Engineer: How does a small binder grip a surface that mixes greasy side chains with long, charged ones? That is the problem on the lysine biosynthesis protein LysX from Pyrodictiaceae.

Target: MFLVVIGLLYDHPRWEEKEICRVAEVLGYKVLPLNVERIVLDLNKRAEWINAADIFLQRSVSFYKAYAYSYYVEAFGGIVVNSSSTIWNCGNKFITTLLLSKAGIPTPKAYLVSSRTAALEVAEVIGYPVVVKPVIGGWGRYVVKADTRDSLDGVLELKESLGAIYNLHYVQEFVNKPGRDIRVFVVGDNVPVAIYRVNKSYWKTNTALGAKAEPLKVDEELEKLALKVANVVGGGILGIDIFEDPERGYLVNEVNANVDFRNTVRVTGYNLARDIVEYIVSLVKR

Starting minibinder: MKKVDELTAQEYREMQEFSRRYKKEKPEKFKFFFGDVESADPESLDPEDRQLLADLFLGWKAKQ

Predicted starting complex, target first:
Amino acid sequence: MFLVVIGLLYDHPRWEEKEICRVAEVLGYKVLPLNVERIVLDLNKRAEWINAADIFLQRSVSFYKAYAYSYYVEAFGGIVVNSSSTIWNCGNKFITTLLLSKAGIPTPKAYLVSSRTAALEVAEVIGYPVVVKPVIGGWGRYVVKADTRDSLDGVLELKESLGAIYNLHYVQEFVNKPGRDIRVFVVGDNVPVAIYRVNKSYWKTNTALGAKAEPLKVDEELEKLALKVANVVGGGILGIDIFEDPERGYLVNEVNANVDFRNTVRVTGYNLARDIVEYIVSLVKR
Amino acid sequence: MKKVDELTAQEYREMQEFSRRYKKEKPEKFKFFFGDVESADPESLDPEDRQLLADLFLGWKAKQ
């Protein structure tokens, strides 16, 4: 029996997880769905379900669940995509920006500060408007554009009142982009597809907030940039968010280790789930 | 991809039987795809899930 078994780790079975499972089965591979919210990790021993799959695909939406369950699989000799290292490097905006910057990859100017006072001082240096982001999180949640010192001060005071964990502020310049950003996908060593996310009426351009997806042809420049980013963060299956700055060109804003791709498939017709499944299976030793 | 409304009446009946068998034989995987639904009847699923069921059925049928 040469049937590959993919352990699918998930917390919320969205369209993407169902599509991956469906495509894997059409291609002749078995999927074992593993709901992380129903799994107890005994930290003193190897879980039996690790032996039930040849490779694991991590699709948990929650950053901390994705990291913890991937790390546990690796600690007991399993292979998981994305690796805990890639999940960690991508899920922390401070770490992502630092890794990209050290590699000479252009990013928006960004600062990490640990006090409201320091955040206000940095904003004066950057110049308003500034963007404040949580260090960990995605889908545009709690991302605030502050146009003035008073609005920034108010946002930070509220944020800090939520607890000590929120006293770490990621402060970024506001990039004056043309009402769109780029989402480019990396699957292993390939850059199969990209889209624009367009919203001319609102500064956030993710599709969760009303942005529209449009196909984008992956040219050589975008491909080389995406593969360099992937190498820097640890490889795997990634969604890379890129700003187009009129003067500086491409600025890498974020790297996502758990990609949403439903809208990409809808607008491009590209079967990204197939690329994901074929990549995962290619990693299984014969 | 063949849409669910393009199935012949015979194919639709076969999909209904496939759905009942799938729910009975692989209840955890059925739940992964469709949640905790009371009925395997395609008519009780929302349009998106009905199309998903059709896709699974057609994939299964192609391997017979």
């Amino acid at each position: 029996m040469f049937l590959v078994v993919i352990g699918l780790l998930y917390d919320h079975p969205r369209w993407e997880e169902k599509e991956i499972c469906r495509v894997a089965e059409v291609l002749g591979y078995k999927v074992l769905p593993l709901n992380v919210e129903r799994i107890v990790l005994d930290l003193n021993k190897r879980a039996e379900w690790i032996n039930a799959a040849d490779i694991f695909l991590q699709r948990s939406v929650s950053f901390y669940k994705a990291y913890a369950y991937s790390y546990y699989v690796e600690a007991f000799g399993g292979i998981v995509v994305n690796s805990s290292s890639t999940i960690w490097n991508c899920g922390n905006k401070f770490i992502t920006t630092l890794l990209l910057s050290k590699a000479g990859i252009p990013t928006p100017k960004a600062y990490l500060v640990s006090s409201r006072t320091a955040a206000l001082e940095v904003a004066e240096v950057i110049g308003y408007p500034v963007v404040v982001k949580p260090v960990i999180g995605g889908w545009g949640r709690y991302v605030v554009k502050a146009d003035t010192r008073d609005s920034l001060d108010g946002v930070l005071e509220l944020k800090e009142s939520l607890g000590a964990i929120y006293n770490l502020h990621y402060v970024q310049e506001f990039v004056n982009k043309p009402g769109r950003d780029i989402r480019v996908f990396v699957v292993g060593d390939n850059v199969p597809v990209a889209i624009y996310r367009v919203n001319k009426s609102y500064w956030k351009t993710n599709t969760a907030l009303g942005a529209k997806a449009e196909p984008l042809k992956v040219d050589e420049e975008l491909e080389k940039l995406a593969l360099k980013v992937a190498n820097v963060v640890g490889g795997g299956i990634l969604g890379i968010d890129i700003f187009e700055d009129p003067e500086r060109g491409y600025l890498v804003n974020e790297v996502n280790a758990n990609v949403d791709f439903r809208n990409t498939v809808r607008v491009t017709g590209y079967n990204l789930a197939r690329d994901i499944v074929e990549y995962i299976v290619s990693l299984v030793k014969r | 991809m063949k849409k669910v409304d393009e199935l012949t009446a015979q194919e639709y009946r076969e999909m209904q039987e496939f759905s009942r068998r799938y729910k009975k034989e692989k209840p955890e995987k059925f739940k992964f795809f469709f949640g905790d639904v009371e009925s395997a009847d395609p008519e009780s699923l929302d349009p998106e899930d009905r199309q998903l069921l059709a896709d699974l059925f057609l994939g299964w049928k192609a391997k017979q």

Analyst: It has to cover the nonpolar parts without stranding the charges. All structures and binding effects here are computed, with no experimental measurements behind them. Replacements are always in the binder, and the template is the best design so far.

Engineer: Binder Phe32, in helix 2, lies against target Leu8, Tyr10, Pro13, Glu17, Lys18, Cys21 and Pro33. Binder Phe33 touches target Lys18 and Cys21. What is the net effect of p.Phe32Met with p.Phe33Thr?

Analyst: A predicted loss in binding, with no reliable pose. Removing both rings probably leaves the patch poorly covered.

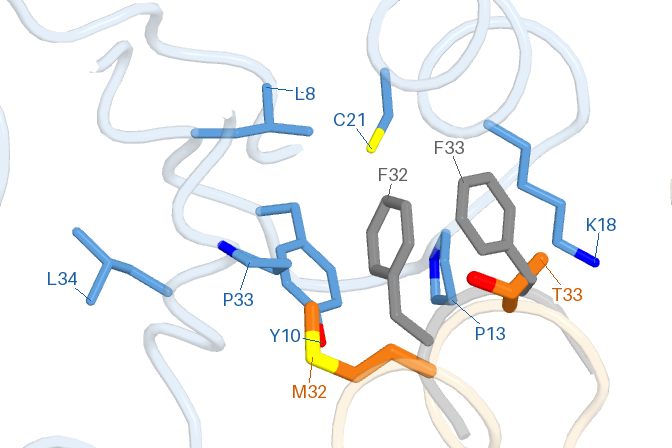
Overlaid on the template pose, p.Phe32Met and p.Phe33Thr appear near target Tyr10, Lys18 and Cys21, with old side chains gray, new ones orange and target residues blue. Here and below, any dashes link polar atoms that lie close in one sampled model; the text counts only contacts that most of the models share.

Engineer: Binder Glu48, in helix 3, forms a salt bridge with target Arg262. Does p.Glu48Gly with p.Phe33Leu give a stronger binder?

Analyst: No, a weaker one is predicted, its placement uncertain. The lost ring, the lost charge or glycine's flexibility could be responsible.

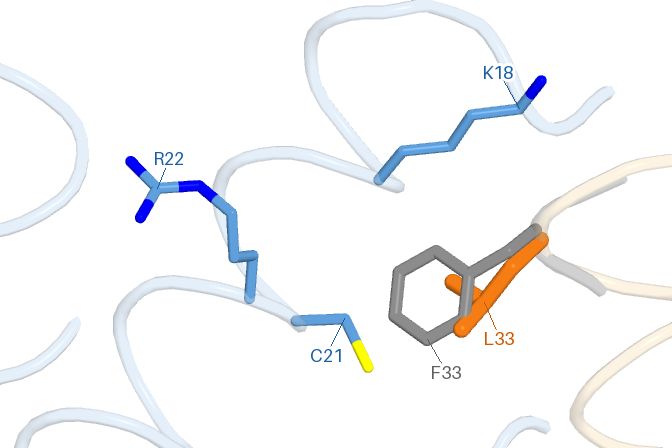
The p.Phe33Leu replacement, overlaid on the template pose, by target Lys18, Cys21 and Arg22.

Engineer: Binder Leu52 rests on target Lys18. Is binding enhanced by p.Leu52Ser, p.Phe32Met and p.Phe33Ser?

Analyst: No, predicted binding is diminished, and the docking is doubtful. Serines offer little nonpolar surface to cover that lysine's carbon chain.

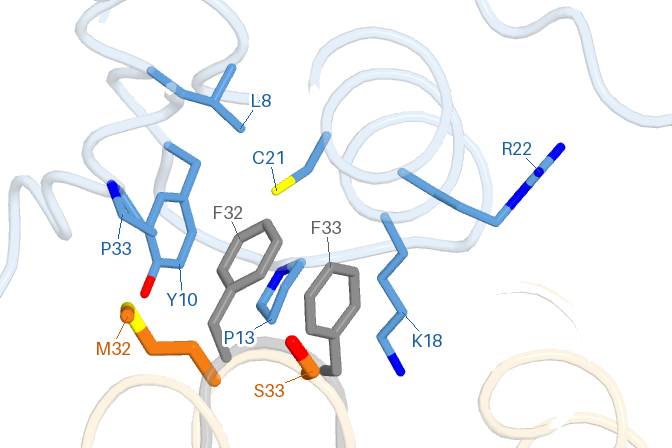
The p.Phe32Met and p.Phe33Ser replacements, overlaid on the template pose, near target Tyr10, Lys18 and Cys21.

Engineer: Binder Asp55 leans on target Arg22. Does p.Asp55Gln with p.Phe33Tyr weaken binding?

Analyst: No, it is predicted to strengthen, and this becomes the template. Tyr33 keeps the packing and backbone hydrogen bond with target Lys18, and adds a hydrogen bond to target Arg22's backbone. Gln55 still touches that arginine. The added bond plausibly helps, though neither replacement is isolated.

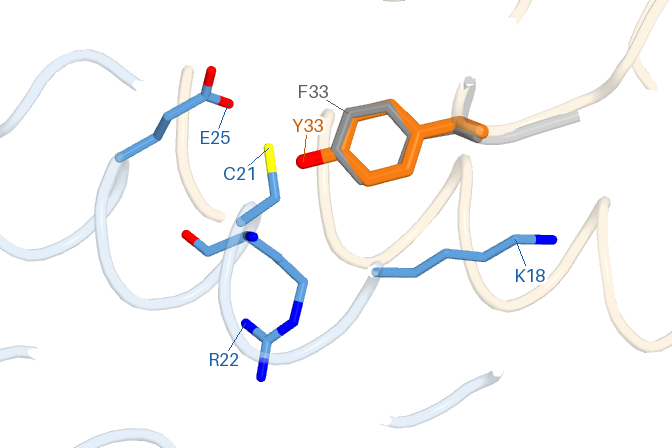
The p.Phe33Tyr replacement among target Lys18, Cys21, Arg22 and Glu25.

Engineer: Binder Glu28 grazes target Arg38. How does p.Glu28Ile, with p.Tyr33Lys and p.Gln55Asn, compare with the template?

Analyst: It probably underperforms by far, and no dependable complex emerges. A lysine facing target Lys18 and Arg22 may be repelled.

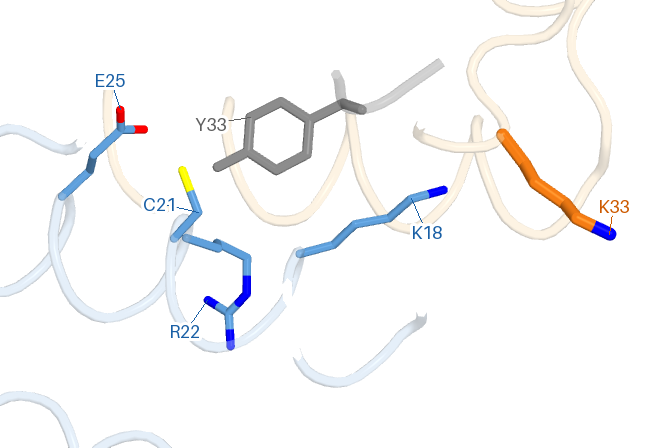
The p.Tyr33Lys replacement, overlaid on the template pose, by target Lys18, Cys21 and Arg22.

Engineer: Binder Tyr22 brushes target Glu25, and binder Leu52 now only skims target Lys18 and Arg22. What is the net effect of p.Tyr22Lys, p.Phe32Ile and p.Leu52Trp?

Analyst: A large predicted loss, without a trustworthy pose. Branched isoleucine may not span the patch that phenylalanine covers, and tryptophan may crowd the interface.

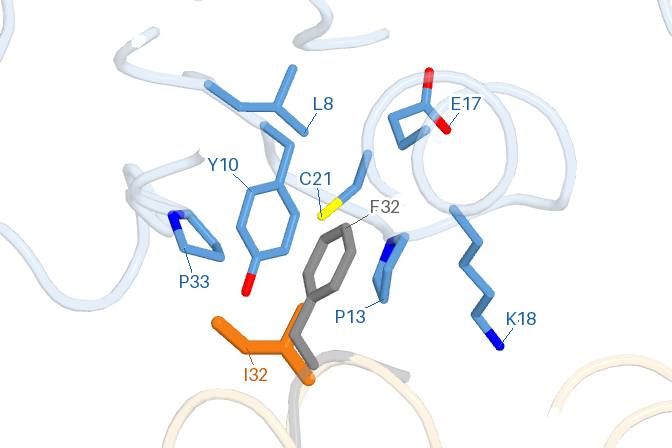
The p.Phe32Ile replacement, overlaid on the template pose, by target Leu8, Tyr10, Pro13 and Cys21.

Engineer: Binder Lys29 touches target Cys21 and Pro33, pairs with Glu25 and hydrogen-bonds to Val31's backbone. Binder Asp49 grazes target Lys18. Is the design with p.Lys29Phe and p.Asp49Pro stronger?

Analyst: No, it is modelled as weaker. Phe29 lies on target Cys21, Val31 and Pro33, but both polar links go, apparently uncompensated. Pro49 makes no lasting contact.

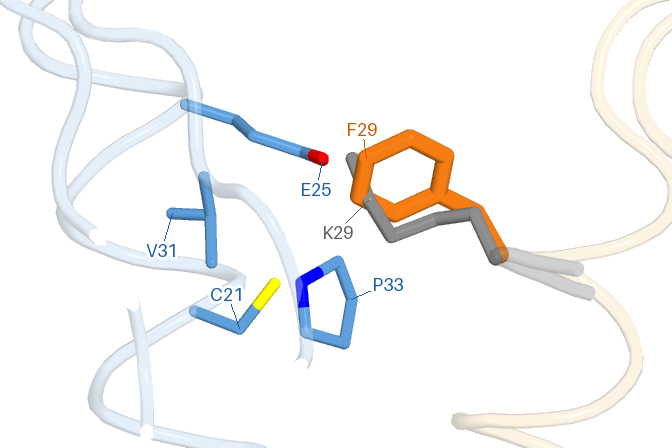
The p.Lys29Phe replacement near target Cys21, Glu25, Val31 and Pro33.

Engineer: Do p.Tyr22Asn, p.Lys29His and p.Glu48Thr, at positions facing target Glu25 and Arg262, enhance binding?

Analyst: No, computed binding is diminished. His29 touches only target Pro33, while Asn22 and Thr48 disengage. Losing both salt bridges is a likely cause.

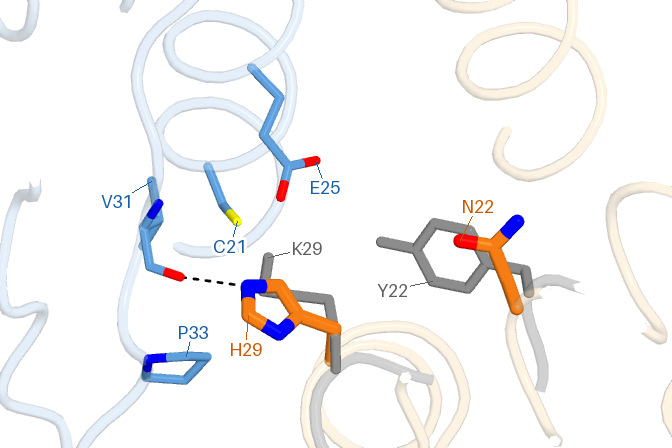
The p.Lys29His and p.Tyr22Asn replacements near target Glu25, Val31 and Pro33.

Engineer: Binder Lys63 touches target Val26 and hydrogen-bonds to Glu25's backbone. Do p.Lys63Ile, p.Tyr33Glu and p.Glu48Tyr weaken binding?

Analyst: Yes, greatly, by prediction, and the pose is unresolved. The design gives up a packed ring and the acid facing target Arg262, so the blame may be shared.

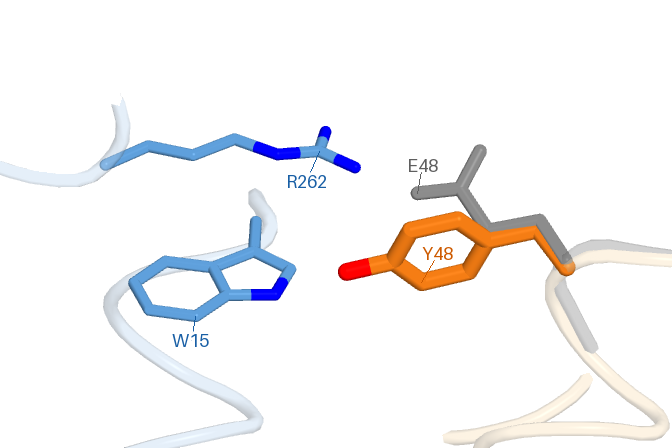
The p.Glu48Tyr replacement, overlaid on the template pose, by target Trp15 and Arg262.

Engineer: Binder Ala54 has no regular target contact. How does p.Ala54Leu fare with p.Lys29Leu and p.Leu52Ile, at positions facing target Glu25 and Lys18?

Analyst: It probably outperforms the template, and replaces it. Leu29 sits on target Val31 and Pro33, Ile52 grazes target Lys18, and Leu54 stays clear. Target Glu25 gains a hydrogen bond from binder Tyr22 and a salt bridge from binder Lys26. That handover, unseen with Phe29 or His29, may make the lysine dispensable.

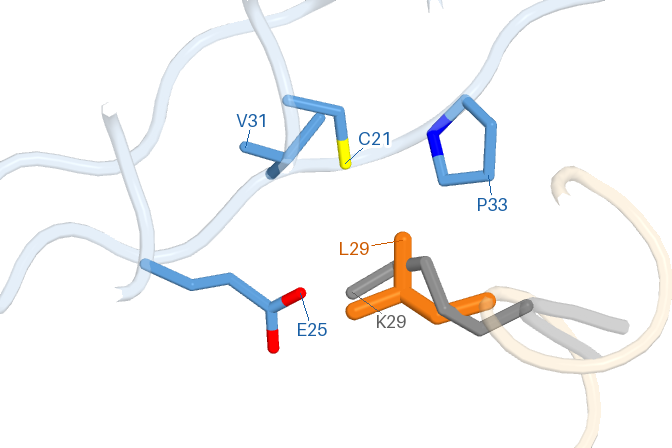
The p.Lys29Leu replacement near target Glu25, Val31 and Pro33.

Engineer: Binder Tyr12 and Ser19, in helix 1, lack steady target contacts. What is the net effect of p.Tyr12Arg, p.Ser19Ala and p.Glu48Asp?

Analyst: A predicted gain, so all are kept. Asp48 retains the bridge to target Arg262, while Arg12 and Ala19 remain unengaged. Binder Tyr33, Ile52 and Leu56 gain contacts with target Cys21, Arg22 and Glu25 respectively, and binder Lys63 loses contacts. The helices may settle differently.

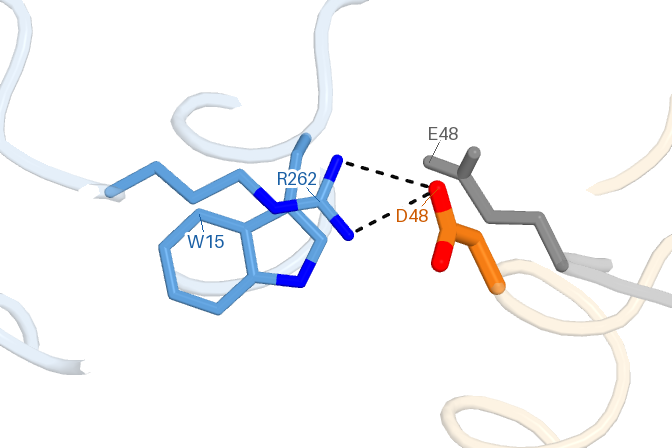
The p.Glu48Asp replacement beside target Trp15 and Arg262.

Engineer: Binder Ala9 and Trp60 also have no stable target partners. Do p.Ala9Pro and p.Trp60Leu give a stronger binder?

Analyst: Yes, stronger in the prediction, and both carry forward. Leu60 just reaches target Glu25 and Val26, and Pro9 stays away. Binder Ile52 leaves target Arg22, and binder Lys63 loses a bond to target Val26's backbone. The contacts don't explain this gain.

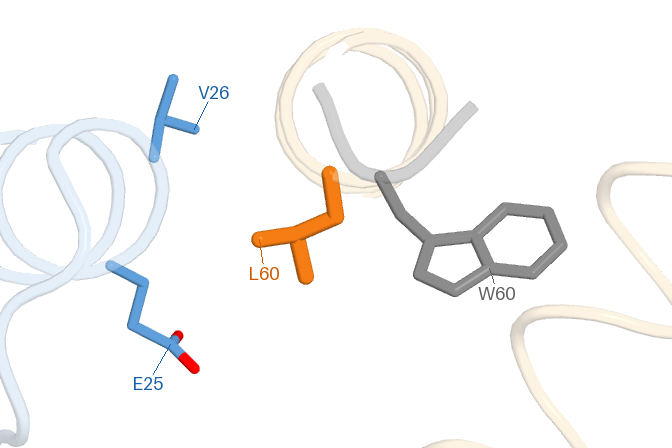
The p.Trp60Leu replacement near target Glu25 and Val26.

Engineer: Binder Asp48 pairs with target Arg262, and binder Gln55 touches target Arg22. Do p.Asp48Glu and p.Gln55Asn enhance binding?

Analyst: No, predicted binding is essentially unaltered, so the template stays. Both contacts persist, and binder Leu60 settles onto target Glu25. Either side-chain length seems tolerated.

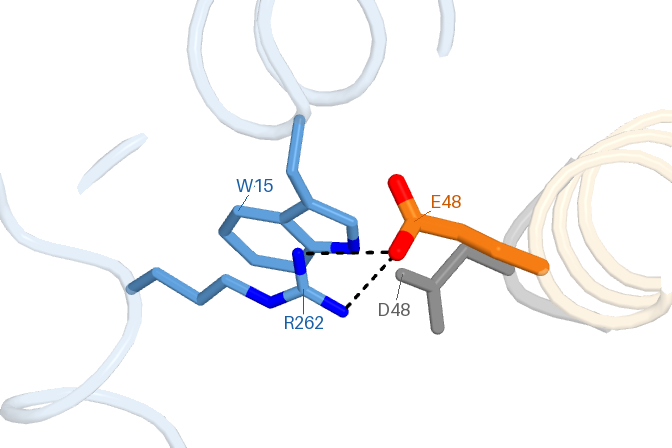
The p.Asp48Glu replacement beside target Trp15 and Arg262.

Engineer: Binder Ile52 now rests on target Trp15 and Lys18, and binder Gly59 skims target Val26. Do p.Ile52Leu and p.Gly59Asp weaken binding?

Analyst: Yes, the predicted drop is large. Leu52 trades target Trp15 for Arg22. Asp59 bridges to that arginine and, like binder Lys63, touches target Val26. But binder Tyr33 loses its packing on target Arg22, as does binder Leu56 on target Glu25. The new bridge may come at the expense of better contacts.

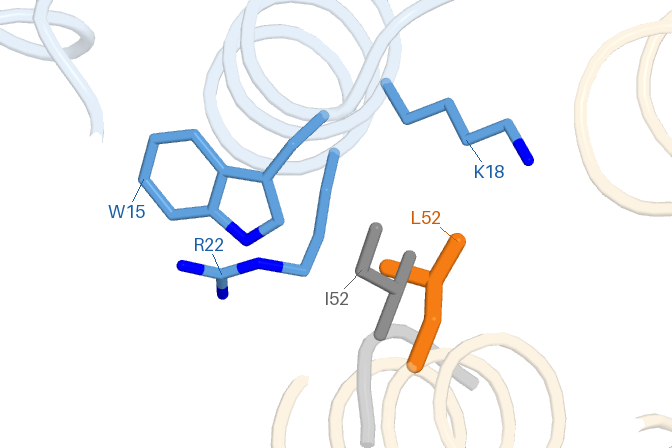
The p.Ile52Leu replacement near target Trp15, Lys18 and Arg22.

Engineer: Binder Tyr33 now spans target Lys18, Cys21, Arg22 and Glu25, and binder Leu56 covers the last two. How does a design with p.Tyr33Leu, p.Asp48Tyr and p.Leu56Ala compare?

Analyst: It probably falls far short, with no credible docking. Hydrogen bonds, a salt bridge and nonpolar bulk are removed together.

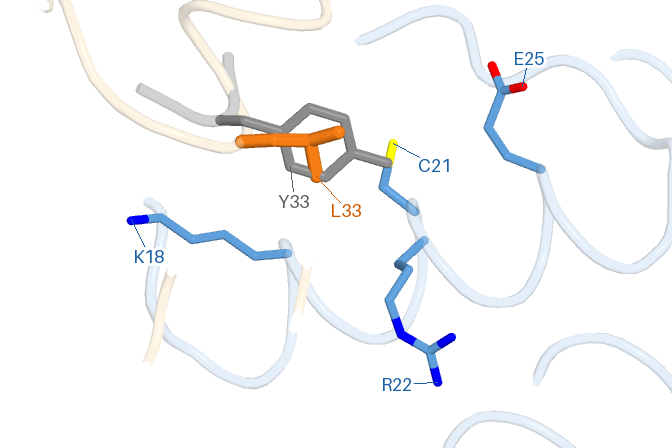
The p.Tyr33Leu replacement, overlaid on the template pose, by target Lys18, Cys21, Arg22 and Glu25.

Engineer: Which design is best overall?

Analyst: The template completed by p.Ala9Pro and p.Trp60Leu. It has a confidently modelled interface and is predicted to bind far better than the start.

Final sequence: MKKVDELTPQERREMQEFARRYKKEKPELFKFYFGDVESADPESLDPDDRQILLQLFLGLKAKQ

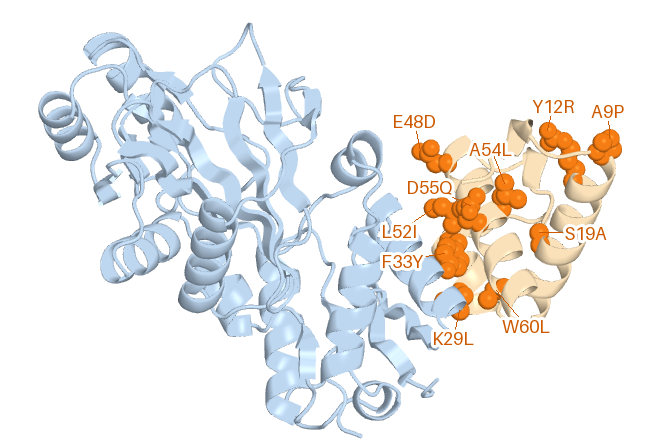
The final complex, with the target pale blue, the binder pale orange and side chains differing from the start as orange spheres.

Engineer: What does this target want from a binder?

Analyst: The predictions favor an aromatic pair: Phe32 over the patch around target Leu8, Tyr10 and Pro13, and Tyr33 packing and hydrogen-bonding along target Lys18 to Glu25. They favor aliphatic side chains at binder positions 29, 52 and 56, provided polar partners such as binder Tyr22 and Lys26 serve target Glu25. Binder position 48 suits either acid opposite target Arg262, and binder Asp49 pairs with target Lys18.

They disfavor losing either ring or the acid at 48, and adding a salt bridge that displaces packing. Every design combines replacements, so each single-position preference remains an inference.